Substitutions in a minibinder against S-adenosylmethionine decarboxylase proenzyme

The target is a bacterial S-adenosylmethionine decarboxylase proenzyme.

Target sequence: MEHLGRHLILEYWEATNLDNPELTERALTEAALAGGATLLSVRTHQFAPQGVSGVAIIAESHISIHTWPEYNYAAVDIFTCGDRVDPHKMDEVLSRYFRPKRKNITEMLRGLRMEDEVGEDVTADLPEIAAVEAGQL

Starting binder, the initial working design: GNEEELSEEDEEQVRELAKLLLKRFAGIDVDNFDMKAYFKDGKIHAYLDVDGEDWEITFYNDNGNIEDILKSVPIMLALQQ

All structures and effects described here are computed predictions, and none has been confirmed by experiment.

With E3I and I75R in place, predicted binding stays about level. Binder E3, in the N-terminal loop, has no lasting target contact, whereas I3 reaches target V132. In the binder's second helix, R75 lies against target W13 as I75 does, plausibly using the hydrocarbon part of its side chain. The pose shifts without clear benefit, and neither substitution is kept.

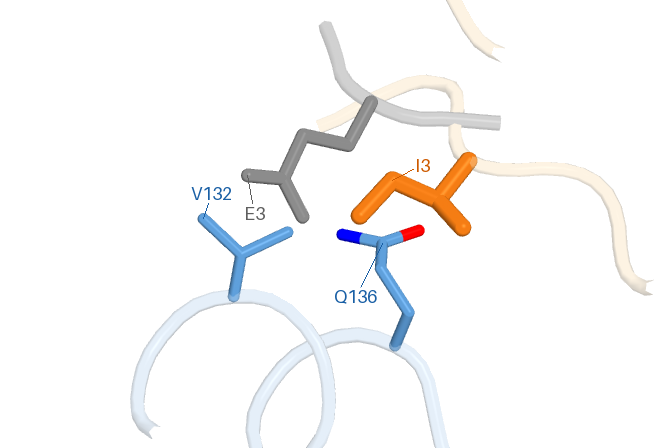
E3I with target V132 and Q136; in close-ups the old side chain is gray, the new one orange and target residues blue. Each close-up shows one of several predicted models, with close polar atoms joined by dashes; the discussion ignores those that don't recur across predictions.

The F59Y and D68E variant is predicted to be a weaker binder than the working design. On the binder's third strand, Y59 retains the phenylalanine's contact with target T106, while E68 in the second helix only grazes target R102. The pose shifts, but these similar contacts do not explain the decline. The variant is discarded.

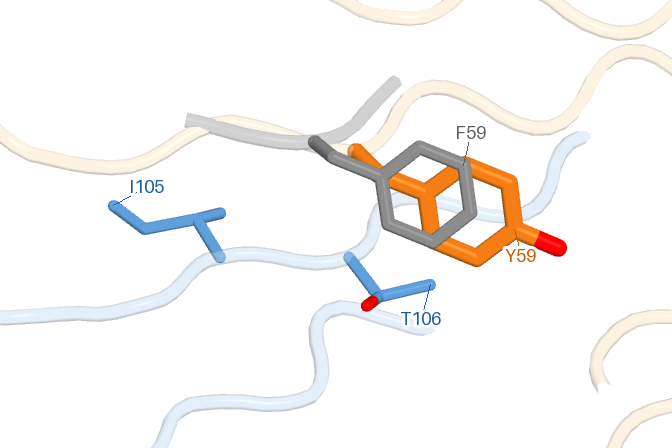
F59Y with target I105 and T106.

The modelled effect of L20Q with F59M is roughly neutral for binding. Position 20, in the binder's first helix, makes no regular target contact with either residue. M59 rests on target T106 in a shifted pose, suggesting that a flexible nonpolar side chain can replace the ring in this setting. The working design is unchanged.

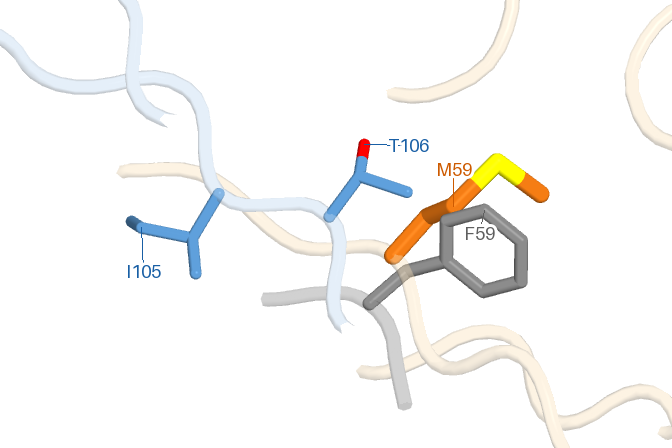
F59M with target I105 and T106.

Carrying E53W and N61S, the binder forms a stronger predicted interaction than the working design. The substitutions lie at opposite ends of its third strand. W53 trades a salt bridge with target R110 for packing against L4, R110 and G111. Where N61 simply leans on target N104, the smaller S61 hydrogen-bonds to it and to the K103 backbone. The pose shifts, adding backbone hydrogen bonds from binder D62 to target K103 and from binder F25 to target H7. Either substitution could be responsible, and the variant becomes the working design.

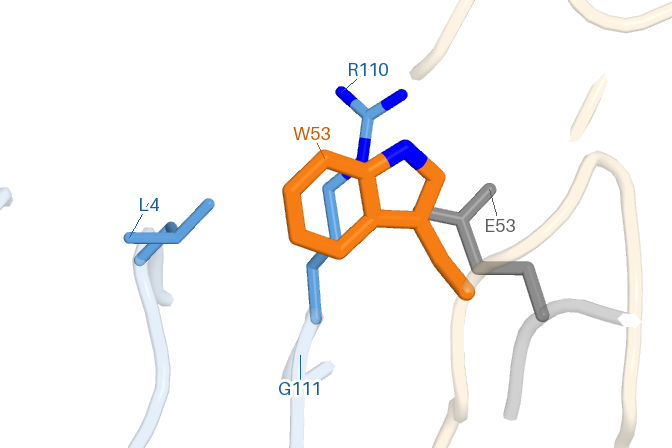
E53W with target L4, R110 and G111.

With Y47K and S61N in place, predicted binding falls. Y47, on the binder's second strand, brushes target L126, I129 and E133, and K47 loses this light contact. N61 still hydrogen-bonds to target N104 but not to the K103 backbone, perhaps because its amide fits less closely than a short hydroxyl. The shifted pose also lacks the bond from binder F25 to target H7. Both substitutions are dropped.

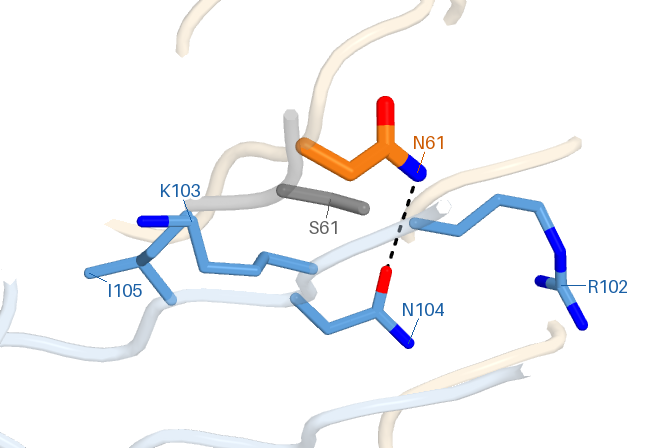
S61N with target R102, K103, N104 and I105.

The E56H and S61N variant, built from the working design, is the weaker binder in the prediction. H56, on the third strand, preserves both backbone pairing and side-chain contact with target L109. N61 again misses the target K103 backbone, and neighboring binder D62 loses its pairing there as the pose shifts. The recurrence points toward position 61 without isolating it. The variant is not retained.

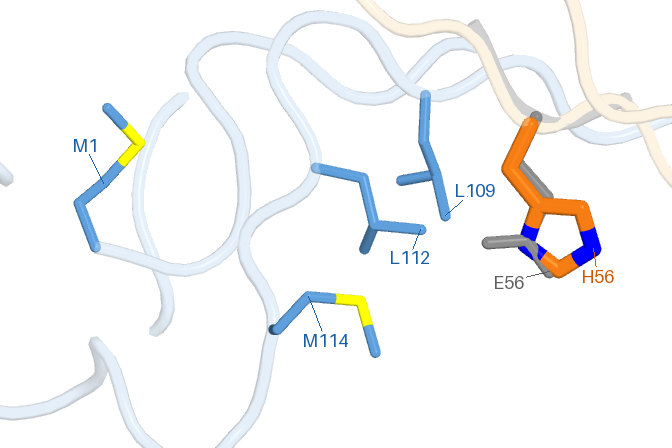
E56H with target M1, L109, L112 and M114.

The computed effect of D51E with E56D is unfavorable for binding. Binder loop position 51 stays clear of the target, and the shorter D56 keeps its contacts with target L109 while adding M1. Elsewhere, binder L21 leaves target M108, and the hydrogen bonds from binder F25 to target H7 and binder S61 to target K103 disappear. These distant losses may matter, though their cause is unclear. The working design stands.

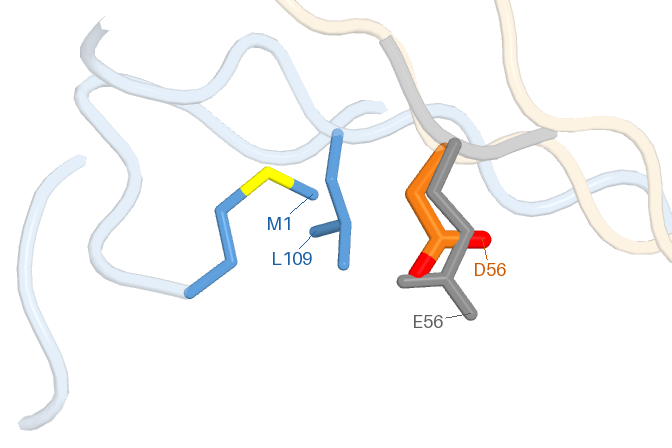
E56D with target M1 and L109, the old binder superposed on the new pose.

Carrying I57K and Y60D, the binder forms a much weaker predicted interaction than the working design. Both positions are on the third strand, where I57 sits against target M108 and Y60 covers target I105 and pairs with its backbone. The variant cannot be placed reliably, so its contacts are unknown. Putting charges at these largely nonpolar contacts is a plausible cause, and the pair is rejected.

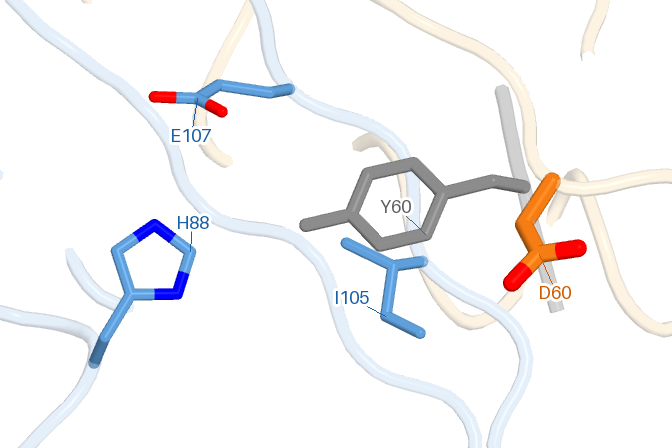
Y60D with target H88, I105 and E107, the variant superposed on the earlier design's pose.

With L21A and E56Q in place, predicted binding falls sharply. L21 extends from the binder's first helix to target T106 and M108, a gap that alanine is probably too short to span. The binder adopts a different pose in which neither A21 nor Q56 holds a target contact, so the strand pairing with target L109 is also gone. Neither substitution is carried forward.

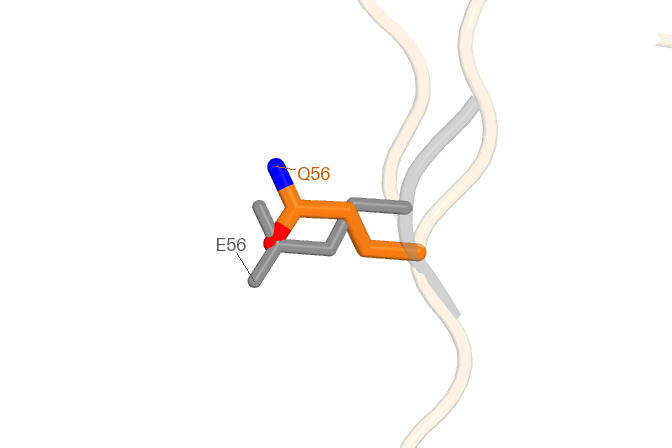
E56Q, with the old binder superposed on the new pose and no target residue near enough to draw.

The F25W and K36S variant is predicted to be a far weaker binder than the working design. F25, in the first helix, nests among target H7, I9, D77 and M108. The bulkier W25 lacks both the M108 contact and the backbone hydrogen bond to H7, suggesting a poorer fit. On the first strand, S36 gives up the lysine's contact with target P127, and binder S61 also loses its hydrogen bonds to the target. The variant is set aside.

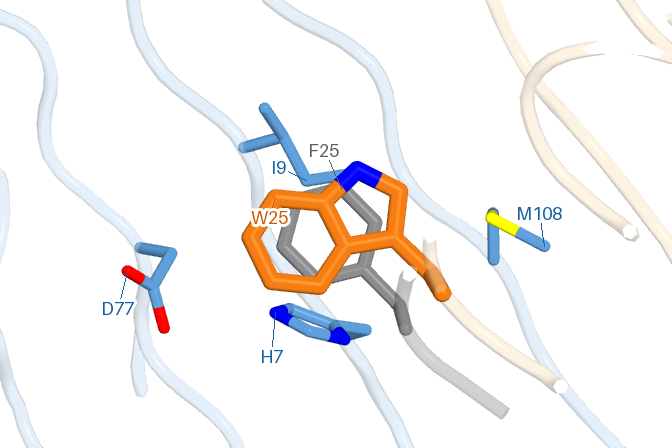
F25W with target H7, I9, D77 and M108.

The modelled effect of E3T with L21D is strongly unfavorable for binding. T3 loses the binder loop's faint contact with target A130, E133 and A134. D21 only skims target I9, T106 and M108, and binder F25 parts from M108 as the pose shifts. A short, charged side chain probably suits this nonpolar patch poorly, consistent with the variant carrying L21A. The working design is retained.

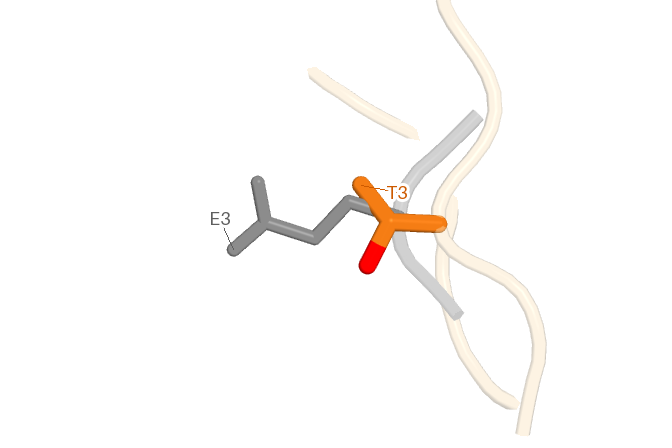
E3T, with the old binder superposed on the new pose and no target residue within drawing range.

Carrying L48V and I57D, the binder forms a far weaker predicted interaction than the working design. L48, on the second strand, has only marginal contact with target L126, while I57 lies against target M108. No dependable pose emerges. Lysine and aspartate at position 57 both accompany large losses, suggesting that charge is unwelcome beside the methionine, although neither is tested alone. The pair is discarded.

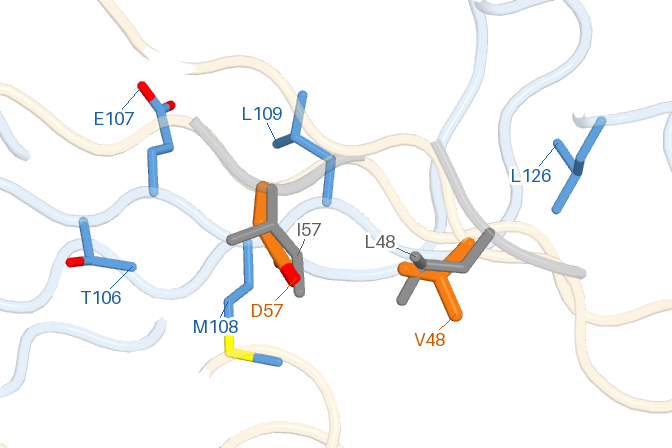
I57D and L48V with target T106, E107, M108, L109 and L126, the variant superposed on the earlier design's pose.

With L48A and D54Y in place, predicted binding drops steeply. Binder D54 pairs with target G111 through its backbone, which tyrosine could in principle also do. The variant's placement is too uncertain for contacts to explain the result. Since L48 has little target contact, shortening it to alanine or valine may instead disturb the binder's own core. Neither substitution is kept.

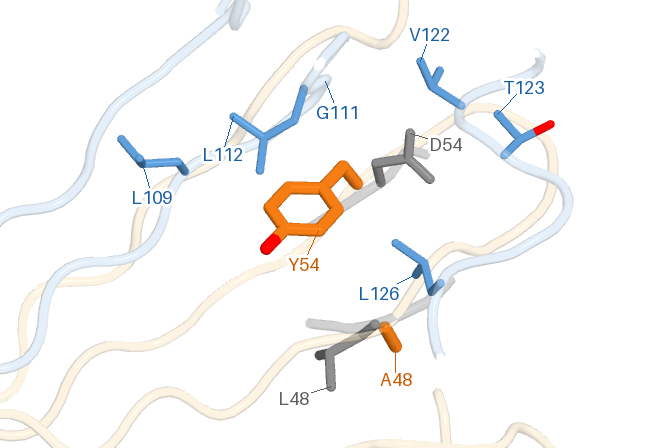
D54Y and L48A with target L109, G111, L112, V122, T123 and L126, the variant superposed on the earlier design's pose.

The W53D and T58I variant, built from the working design, is the stronger binder in the prediction. D53 exchanges tryptophan's packing on target L4, R110 and G111 for a salt bridge with R110, like that of the original glutamate. I58 keeps threonine's backbone pairing with target E107, and its branched side chain suits a strand. Nearby, binder W55 gains contact with target L109, and binder Y60 both touches and hydrogen-bonds to target E107. The gain cannot be assigned to either substitution, and both enter the working design.

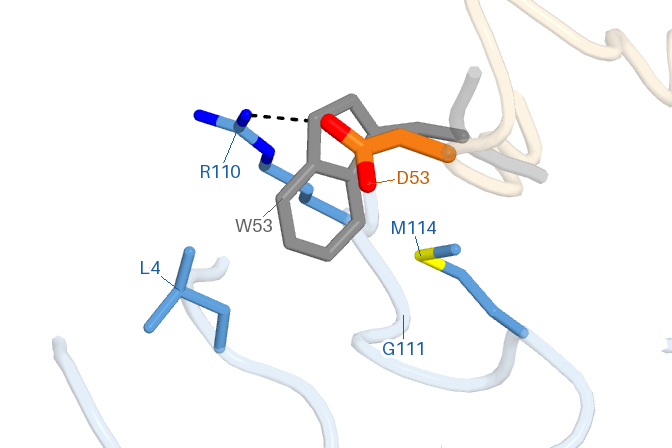
W53D with target L4, R110, G111 and M114.

The computed effect of E5R with L21Y is strongly unfavorable for binding. Binder E5 lies in a loop with no sustained target contact, whereas L21 meets target M108. The variant has no trustworthy pose, but tyrosine may be too large for this site. Together with the alanine and aspartate variants, this suggests a need for a medium-sized nonpolar residue. The working design is unchanged.

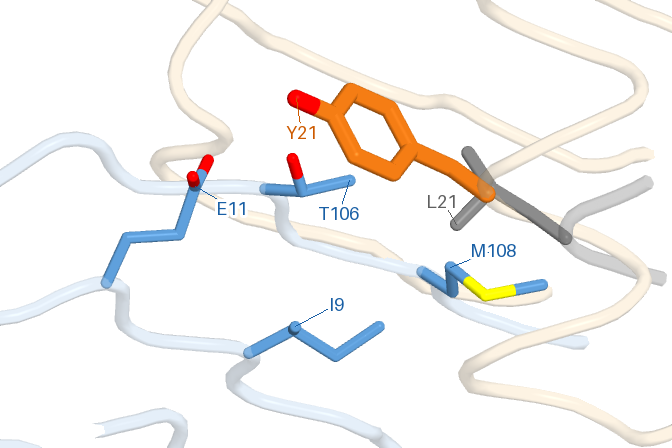
L21Y with target I9, E11, T106 and M108, the variant superposed on the earlier design's pose.

Carrying L79M and Q80H, the binder forms a weaker predicted interaction than the working design. At the end of the second helix, M79 keeps leucine's contacts with target W68 and Y73 and adds Y71, while H80 loses glutamine's slight contact with target H66, W68 and A75. Binder D68 also loses its hydrogen bond to target N104. The wider reach of methionine does not yield a net gain, and the variant is dropped.

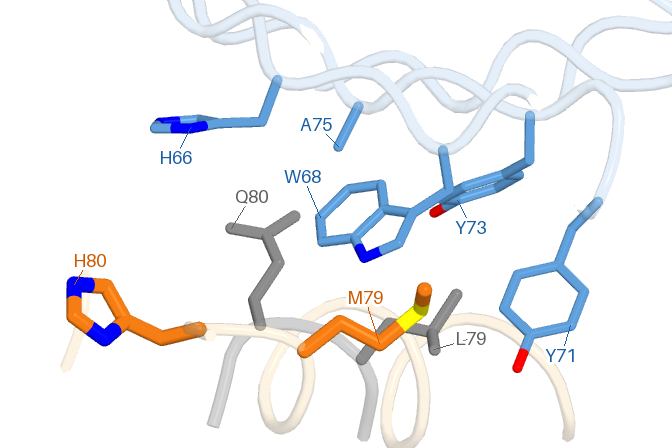
L79M and Q80H with target H66, W68, Y71, Y73 and A75.

With V73Y and L79V in place, predicted binding falls markedly. Binder V73 lightly touches target E11 and T106, but its tyrosine replacement makes no consistent contact. The shorter V79 keeps target W68 and loses target Y73. In the shifted pose, binder D68 loses its bonds to target R102 and N104, and binder I69 leaves target I105, suggesting that the second helix is poorly seated. The pair is rejected.

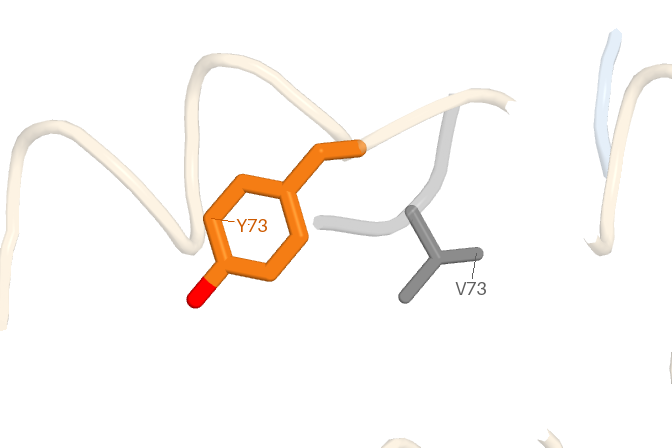
V73Y, with the old binder superposed on the new pose and no target residue close enough to show.

The F59M and S61N variant is predicted to be a much weaker binder than the working design. M59 still meets target T106, but N61 only rests against target N104, without serine's hydrogen bonds to it and to K103. The pose shifts, separating binder I57 from target M108 and breaking the bond from binder Y60 to target E107. F59M appears tolerated in the earlier background and every return to N61 accompanies a decline, so position 61 is the likelier cause. The variant is not kept.

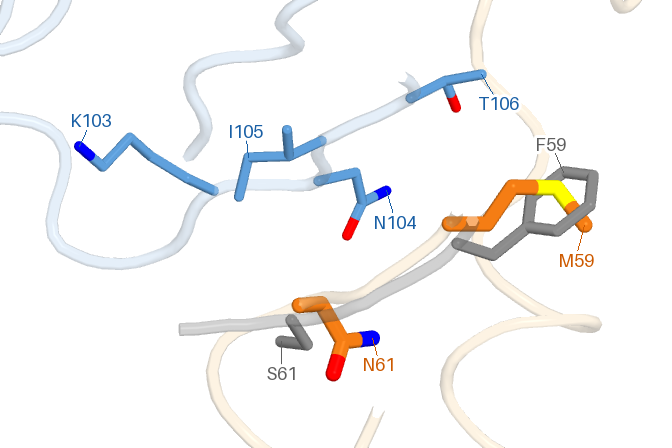
S61N and F59M with target K103, N104, I105 and T106, the old binder superposed on the new pose.

The best design is the W53D and T58I variant, which differs from the start by E53D, T58I and N61S. Its interface is modelled with confidence, and its predicted binding is far stronger than that of the starting binder.

Final sequence: GNEEELSEEDEEQVRELAKLLLKRFAGIDVDNFDMKAYFKDGKIHAYLDVDGDDWEIIFYSDNGNIEDILKSVPIMLALQQ

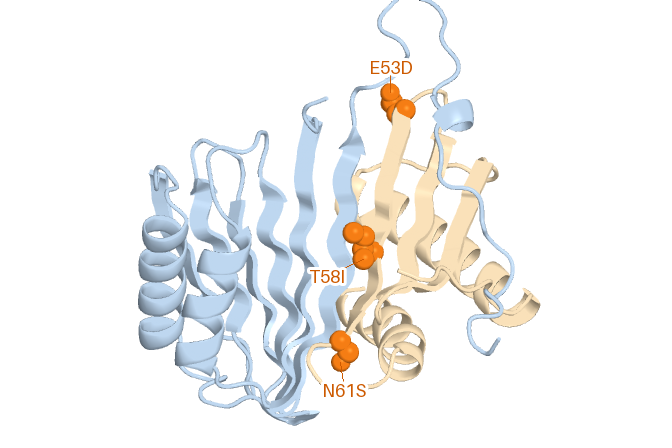
The final complex, with the target pale blue, the binder pale orange and side chains that differ from the start as orange spheres.

The predictions favor a binder strand paired along target K103 to G111 through the backbones of binder positions 54, 56, 58, 60 and 62. At one end they favor a small hydroxyl, S61, bonding to target K103 and N104. At the other, D53 pairs its charge with target R110, although tryptophan is also accommodated. Between them, W55, I57, F59 and Y60 provide nonpolar and aromatic cover. The first helix appears to need leucine-sized bulk at 21 and phenylalanine at 25, over target M108, I9 and H7. The second helix contributes polar D68 and S72 near target N104, and nonpolar M76 and L79 against target I9, W68 and Y73.

Because substitutions are made in pairs, the cautions are inferences. The predictions disfavor charge at binder positions 21, 57 and 60, larger rings at 21, 25 and 73, shorter side chains at 21, 48 and 79, and asparagine in place of S61.